Mutations in a minibinder against a putative sigma factor

A tryptophan stands out on the helical surface of our target, a putative RNA polymerase sigma factor from Streptomycetaceae. Around its broad ring lie a proline, a valine and a histidine, with several positively charged side chains beyond.

Target sequence: MKTIQTGDGHGRSARFTEVYAREHPRIVAFVHRRVGDRGAAEELAAEVFRIAWEHTLKDGGEIAAGWLFVTARNLVRNHYRAEARLSELHRRIAEEQGRTAATGQDSAVLDTLDRLPAHHREVLVLSYWDGLSAAEAGAVLGCGAPAVWVRLHRARKAFRDVYRAPAPSPPSPPSPPSPLESA

Starting binder, 94 residues: GLEALYREGEGILRANPDAPEEVFEKLRERFQAAKAAGTVDYASFMSALLRLARVRGYADDEEKYDRFLARAYEVMGADPEDLRRFIDAWEASD

The predicted pose of the binder on its target:
């Protein structure tokens, strides 16, 4: 027997399971890139989805991927505040591990990102490493998708200038490219 | 055309530099009409937007410059493909 029961436990659980399967790897990678420790990243990602489940119980609403990334960013910030001294050390270690673990062809890209102003680096990472759409990145940055496109244009130009391209290069970072998906 | 729109928008912005919404509505009307007709010249629209963003202090404040552009796109109702084409035109003009 099959009926459409909007907002019931079976429908909510099935939708949540689908969101979890689709978004969990993205959330883990997002958190891991920022905290550097895989165990901590998995714990924070699990907490993101625990909060998301509680949200569906209270409000019955759908969980947009942008909401998940905002929640993840907030947990990362709380992680650093709770371990203020330790998080500064961990952040530096994570940055060194990224440079050391990066393949030789990618070290110039990572070095360039580290030299950019933080706001340029942030929008580039959200778009090209985290693979967020303009709408998702906008949720994280607190702006609309059109503003993400403008910020990305500025960040690409800044990246090119620092990367020391010998000729005019494509506006996007060399790798990895990720298309912006929506406004 | 778009030169007449630019000159009218320039006058509005010089009179009210912190309240550009009338300019955005005029841009929306022209953009939506051109979009419905299938005749959008993204390079010409982008040029007009960049010129307007430079009017009265926007040229000296990148943050205001960028907020002006983002707000214009919002009011114009630019969809993701429109945004891509506008940004491509901007990058080609530099």
């Amino acid at each position: 027997m099959k009926t459409i029961q909007t907002g019931d436990g079976h429908g909510r659980s099935a939708r949540f399971t689908e969101v979890y399967a689709r978004e969990h790897p993205r959330i883990v990678a997002f958190v891991h890139r920022r905290v550097g420790d895989r165990g901590a990243a998995e714990e924070l990602a699990a907490e993101v989805f625990r909060i998301a489940w509680e949200h569906t119980l209270k409000d019955g609403g759908e969980i947009a991927a942008g909401w998940l990334f905002v929640t993840a960013r907030n947990l990362v910030r709380n992680h650093y505040r709770a371990e203020a001294r330790l998080s500064e050390l961990h952040r530096r270690i994570a940055e060194e591990q990224g440079r050391t673990a990066a393949t030789g062809q990618d070290s110039a890209v990572l070095d360039t990102l580290d030299r950019l102003p933080a706001h340029h680096r942030e929008v580039l990472v959200l778009s090209y490493w985290d693979g967020l759409s303009a709408a998702e990145a906008g949720a994280v940055l607190g702006c609309g998708a059109p503003a993400v496109w403008v910020r990305l244009h500025r960040a690409r130009k800044a990246f090119r200038d620092v990367y020391r391209a010998p000729a005019p290069s494509p506006p996007s970072p060399p790798s990895p490219p990720s298309p912006l998906e929506s406004a | 055309g778009l030169e007449a729109l630019y000159r009218e928008g320039e006058g509005i912005l010089r009179a009210n530099p912190d309240a550009p919404e009338e300019v955005f509505e005029k841009l929306r009307e022209r953009f939506q009409a051109a979009k419905a007709a299938g005749t959008v010249d993204y390079a010409s629209f982008m040029s007009a937007l960049l010129r307007l963003a430079r009017v009265r202090g926007y040229a000296d404040d990148e943050e205001k410059y960028d907020r002006f552009l983002a707000r214009a796109y919002e009011v114009m109702g630019a969809d993701p493909e429109d945004l891509r084409r506008f940004i491509d035109a901007w990058e080609a003009s530099d």

Nothing here is measured: the structures and the effects on binding all come from computation.

At the start, binder helix 4 meets target Pro146, Ala147, Val150 and Arg154, while helix 5 lies across a patch including target Trp149, His153 and Arg156. We compare each variant with the parent, the best design so far.

Q: Say we put p.Tyr65Phe/p.Trp90Tyr into the binder. Gain, loss, or no real change in predicted binding?

A: A large loss, so the parent stays. Binder Trp90, on helix 5, rests against target Val150, His153 and Arg154, while Tyr65, on helix 4, only grazes that arginine. The variant cannot be placed reliably on the target. Tyrosine may be too small to replace the tryptophan, but the two mutations cannot be judged separately.

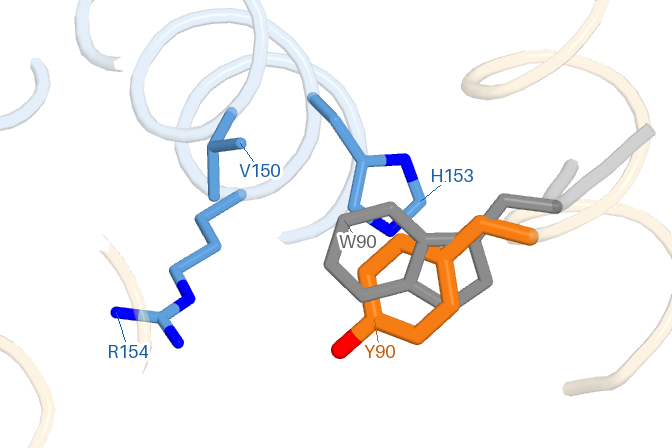
Binder p.Trp90Tyr, with the old side chain gray, the new one orange, and target Val150, His153 and Arg154 blue. Only one of the repeated predictions is pictured each time, with dashes for its possible hydrogen bonds; some don't hold up in repeat predictions, and the text doesn't count them.

Q: How does p.Tyr65Thr alter the interaction with the target?

A: The predicted interaction is enhanced, and this variant becomes the parent. Threonine, like tyrosine, hardly reaches target Arg154. Elsewhere, binder Asp94 gains a hydrogen bond to target His153, and binder Pro80 leaves target Ala183. The benefit may be indirect, since the local contact does not explain it.

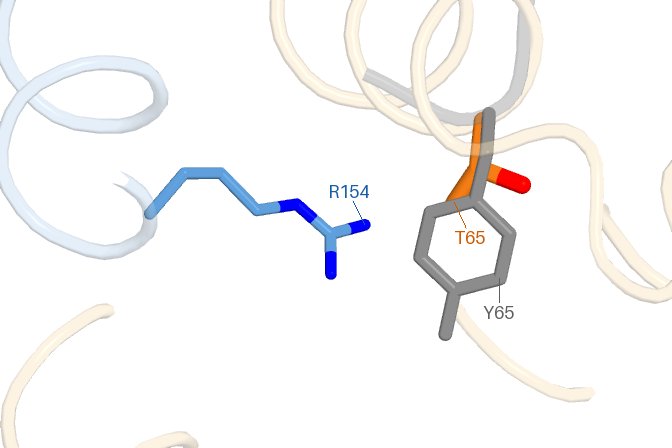
Binder p.Tyr65Thr beside target Arg154.

Q: How is binding affected by p.Leu83Phe/p.Glu91Asp?

A: Very negatively, by prediction. On the parent's helix 5, Leu83 sits against target Pro146 and Trp149, and binder Glu91 touches target His153 and forms a salt bridge with Arg156. No dependable arrangement emerges for the variant. A bulkier ring might crowd the site, or a shorter acid might fall short of its partner.

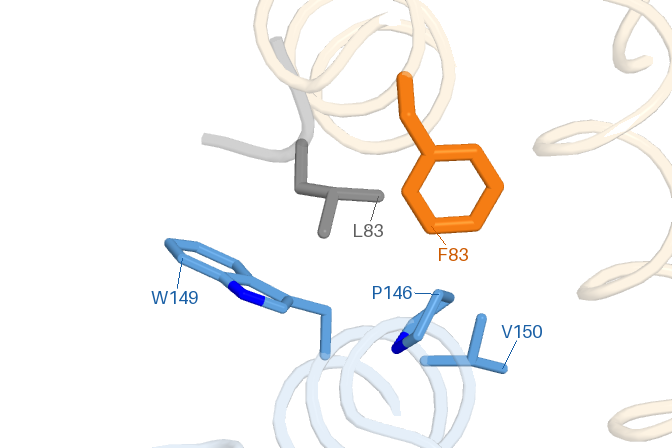
Binder p.Leu83Phe with target Pro146, Trp149 and Val150.

Q: If the parent acquires p.Thr65Asp, which way would binding be expected to move?

A: Downward, most likely, so threonine stays. Either residue merely brushes target Arg154. Binder Glu91 gains a salt bridge to target Arg160, and binder Asp94 meets target Lys157. These added contacts leave the decline unexplained.

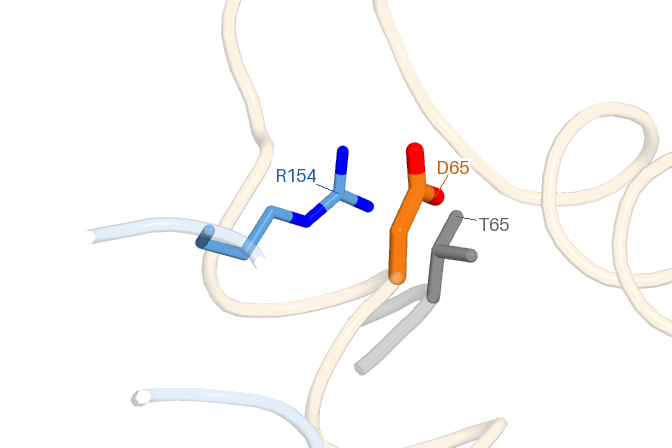
Binder p.Thr65Asp near target Arg154.

Q: Does p.Gly9Leu make the association less stable?

A: No, predicted stability is about the same, and the parent stands. Binder position 9 is on helix 1, where neither residue keeps contact with the target. Binder Pro80 loses touch with target Ser182, at no apparent cost.

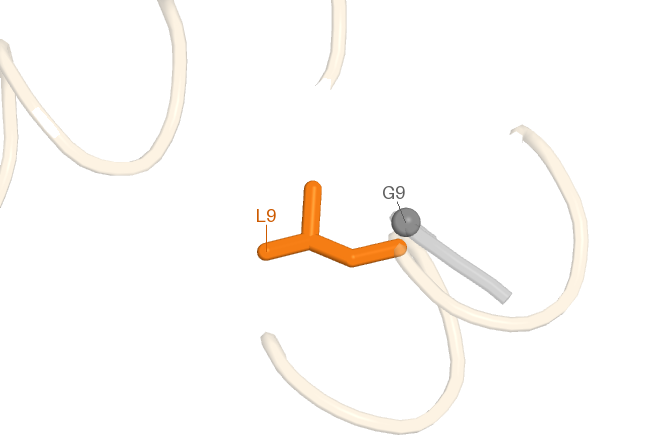
Binder p.Gly9Leu, with no target residue near enough to draw.

Q: Say we introduce p.Leu83Tyr. Gain, loss, or no real change?

A: A predicted loss, so leucine is kept. Tyrosine still lies against target Pro146 and Trp149, but that proline gains contact with binder Ala70 and loses it with binder Glu74. An aromatic ring may fit here less comfortably than leucine, which would also agree with the earlier variant carrying Phe83.

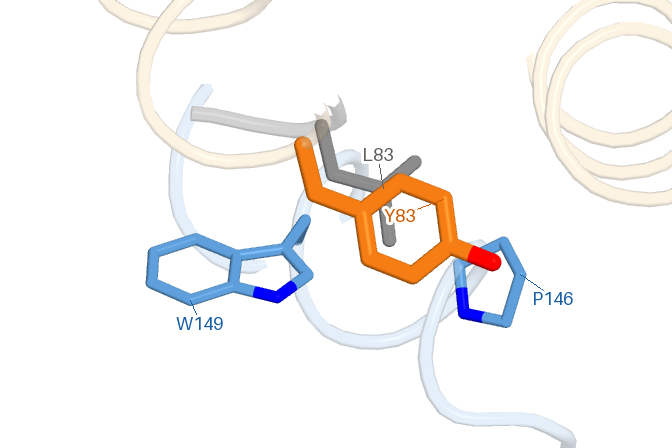
Binder p.Leu83Tyr against target Pro146 and Trp149.

Q: What does p.Glu62Phe do to the interaction?

A: The computed interaction is greatly diminished. Binder Glu62, on helix 4, leans on target Arg154 and forms a salt bridge with it. With phenylalanine, the binder's placement becomes uncertain. Removing a negative charge from beside the arginine is a plausible cause.

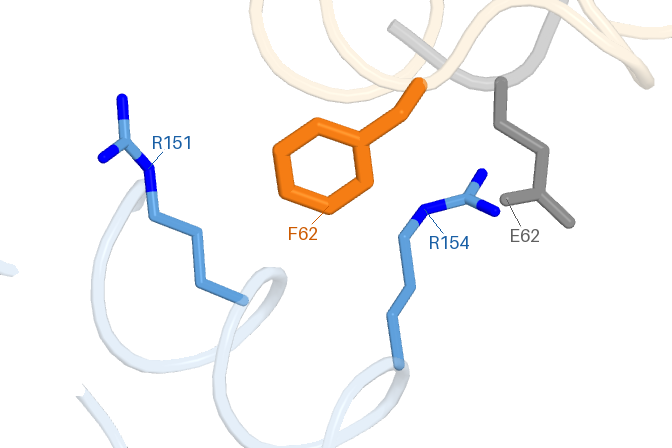
Binder p.Glu62Phe with target Arg151 and Arg154.

Q: How is binding affected by p.Asp94Glu?

A: Positively, by prediction, and the mutation is carried forward. Both acids, in the loop ending the binder, hydrogen-bond to target His153, while binder Glu74 loosens its contact with target Pro146. Glutamate's extra methylene may let the same bond form with less strain, though the contacts do not establish that.

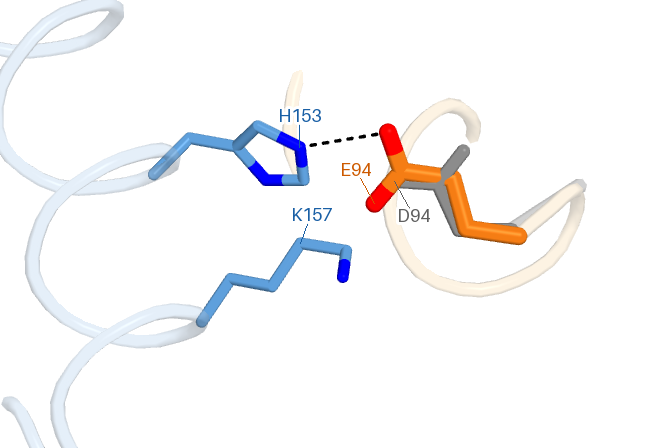
Binder p.Asp94Glu beside target His153 and Lys157.

Q: Suppose the parent acquires p.Pro80Asp/p.Ile87Met. Which way would modelled binding move?

A: Upward, most likely, and both helix 5 mutations join the parent. Binder Pro80 only skims target Trp149, whereas Asp80 rests against it and makes a hydrogen bond. Binder Ile87 touches target Trp149 and His153, and the longer, flexible Met87 also reaches Leu152 and Arg156 on the target. Meanwhile binder Glu94 meets target Lys157, and binder Glu91 comes off target His153. A polar partner for the tryptophan and fuller packing could each help, but neither is tested alone.

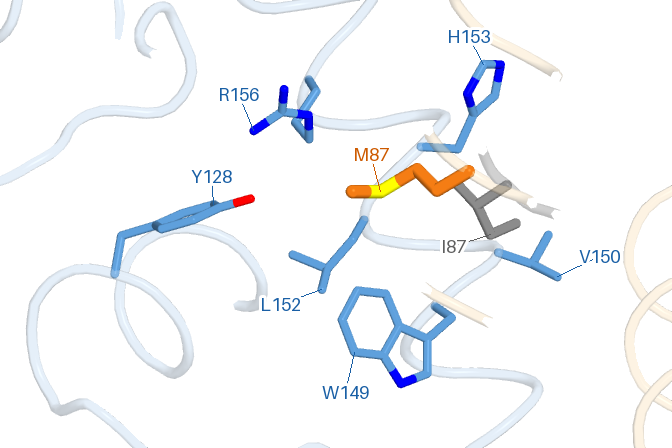
Binder p.Ile87Met among target Tyr128, Trp149, Val150, Leu152, His153 and Arg156.

Q: Does p.Thr65Asp make the association less stable in this new parent?

A: No, computed stability is about the same, and threonine remains. Contact with target Arg154 is again marginal for both residues. The same mutation is unfavorable in the earlier parent, so its effect seems to depend on the surrounding sequence.

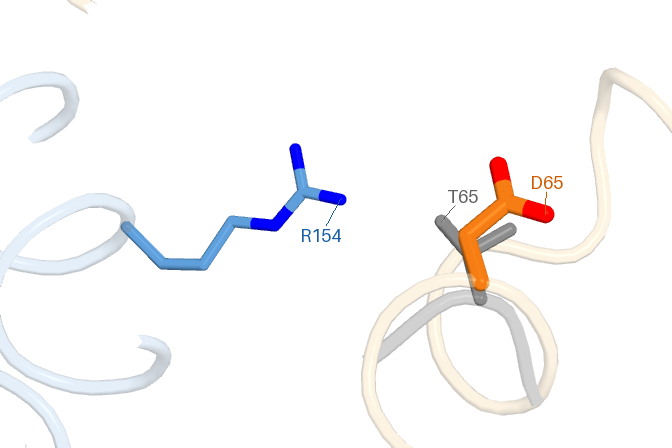
Binder p.Thr65Asp alongside target Arg154.

Q: Say we build in p.Lys64Glu. Gain, loss, or no real change?

A: No real change is predicted, and the parent stays. Although binder position 64 is on helix 4, neither side chain holds a contact with the target. Adding negative charge without a partner appears to offer little, even against this positive site.

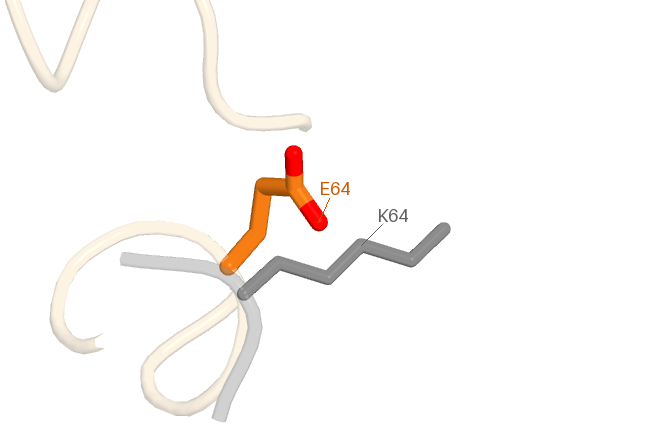
Binder p.Lys64Glu, with no target residue within drawing range.

Q: How does p.Asp66Tyr alter the interaction?

A: The predicted interaction is diminished. On binder helix 4, tyrosine keeps aspartate's contacts with target Val150 and Arg154 but cannot make its salt bridge. Binder Glu62 also loses that arginine, which pairs with binder Glu63 instead, and binder Tyr73 leaves target Pro146. The large ring seems to disturb the surrounding network.

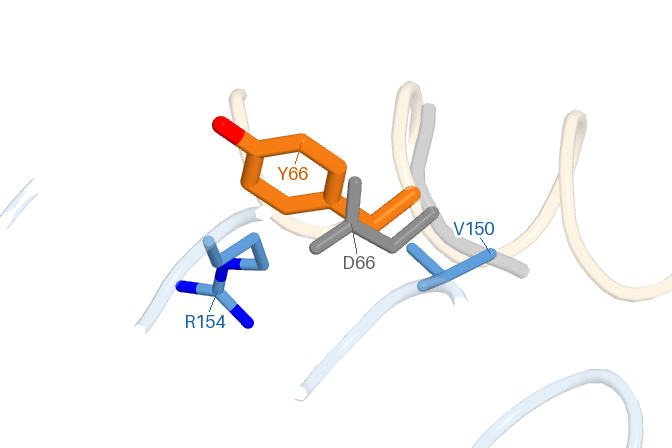
Binder p.Asp66Tyr with target Val150 and Arg154.

Q: How is binding affected by p.Asp66Asn?

A: Hardly at all, by prediction, so aspartate stays. Asparagine still sits against target Val150 and Arg154, and a hydrogen bond to the arginine replaces the salt bridge. Taken with the tyrosine variant, this suggests that a compact polar side chain matters more here than the charge itself.

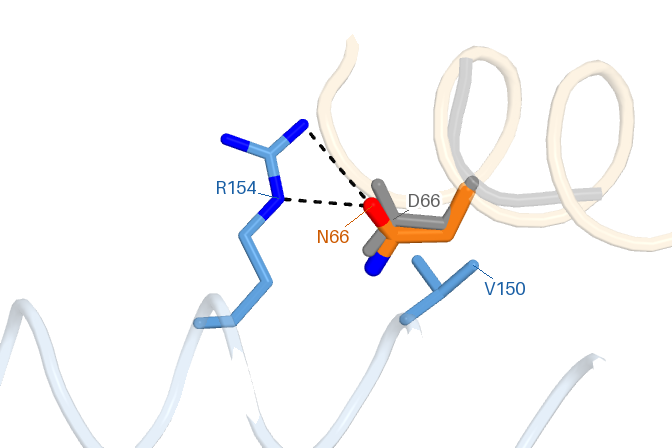
Binder p.Asp66Asn with target Val150 and Arg154.

Q: If the parent acquires p.Glu74Leu, which way would binding be expected to move?

A: Steeply downward, most likely. Binder Glu74, on helix 4, scarcely meets target Pro146, whereas leucine settles against it. Binder Asp80, meanwhile, stops resting on target Trp149. The new hydrophobic contact may unsettle the fit, but the contacts do not account for so large a drop.

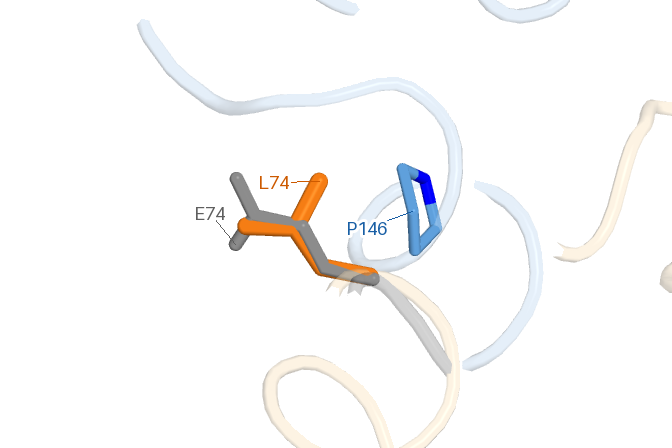
Binder p.Glu74Leu beside target Pro146.

Q: Does p.Glu74Ser make the association less stable?

A: No, modelled stability is about the same, and the parent is kept. Serine, like glutamate, makes only glancing contact with target Pro146. Charge therefore looks dispensable here, and being polar with a light touch may be what separates both from leucine.

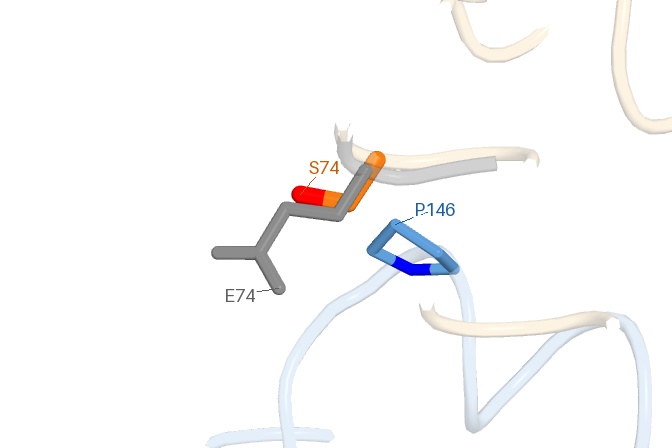
Binder p.Glu74Ser beside target Pro146.

Q: Say we engineer in p.Glu62Ile/p.Glu91Arg. Gain, loss, or no real change?

A: A large predicted loss, and the binder shifts on the target. Binder Glu62's salt bridge to target Arg154 disappears, with Ile62 touching target His119 and Arg151 instead. Binder Glu91 pairs with target Arg156 and Arg160, whereas Arg91 brings a positive charge close to Arg156. Binder Met87 also loses target Leu152 and Arg156, and binder Glu94 loses target Lys157. Broken charge pairs and repulsion probably contribute, though we cannot divide the effect between the mutations.

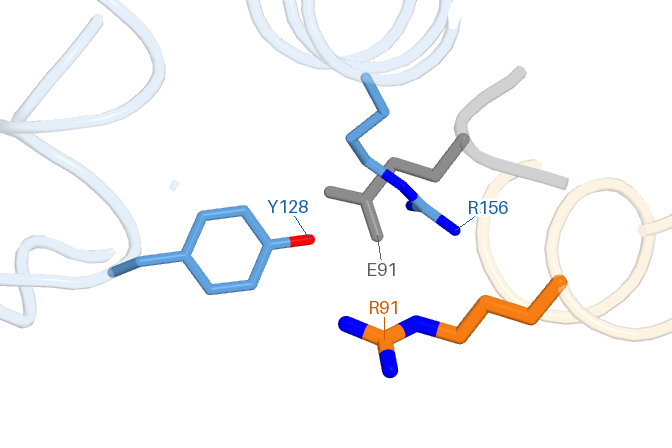
Binder p.Glu91Arg near target Tyr128 and Arg156, with the old binder overlaid on the new pose.

Q: What does p.Ala70Val do to the interaction?

A: It leaves the predicted interaction essentially unaltered, so alanine stays. Binder Ala70, on helix 4, touches target Ala147, and valine adds the target's Pro146 and Val150. Binder Glu74 closes on that proline, while binder Asp80 loses its packing against target Trp149. The gains and the loss may simply cancel.

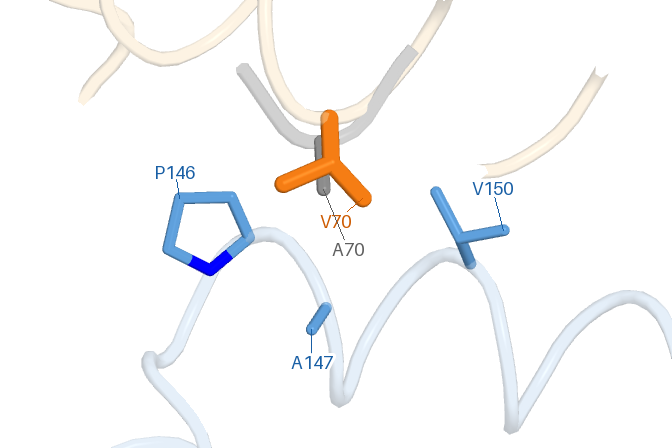
Binder p.Ala70Val with target Pro146, Ala147 and Val150.

The best design overall carries p.Tyr65Thr/p.Pro80Asp/p.Ile87Met/p.Asp94Glu. It ranks far above the start in predicted binding, and its interface is modelled with confidence.

Final sequence: GLEALYREGEGILRANPDAPEEVFEKLRERFQAAKAAGTVDYASFMSALLRLARVRGYADDEEKTDRFLARAYEVMGADDEDLRRFMDAWEASE

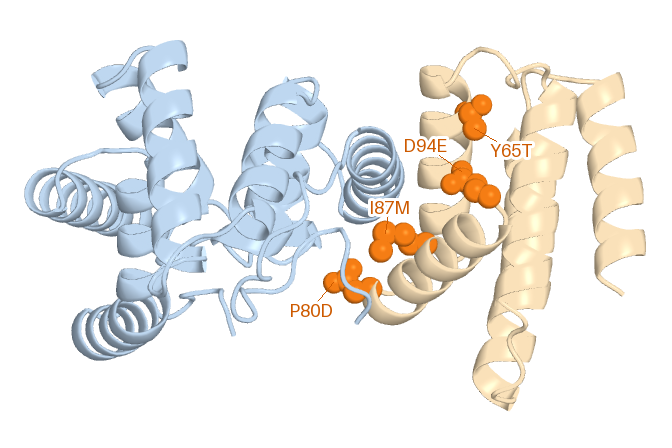
The whole final complex, with the target pale blue, the binder pale orange, and side chains that differ from the start as orange spheres.

For this target, the predictions favor acids placed directly against its arginines: binder Glu62 at target Arg154, and binder Glu91 at target Arg156 and Arg160. Binder position 66 suits a compact polar partner for target Arg154, either aspartate or asparagine, and glutamate is preferred to aspartate at binder position 94, beside target His153.

They also favor well-fitted hydrophobic cover from target Pro146 to His153, supplied by binder Tyr73, Leu83, Met87 and Trp90. Met87 is supported only together with binder Asp80, which hydrogen-bonds to target Trp149. At the edge of the interface, threonine is preferred to tyrosine at binder position 65, for reasons that remain unclear.

The predictions argue against aromatic rings at binder positions 62, 66 and 83, and against leucine at 74. On the weaker evidence of paired mutations, they also discourage shrinking Trp90 and shortening or reversing the charge of Glu91. Extra contact alone does not reliably help: the favored side chains match their part of the target in both size and polarity.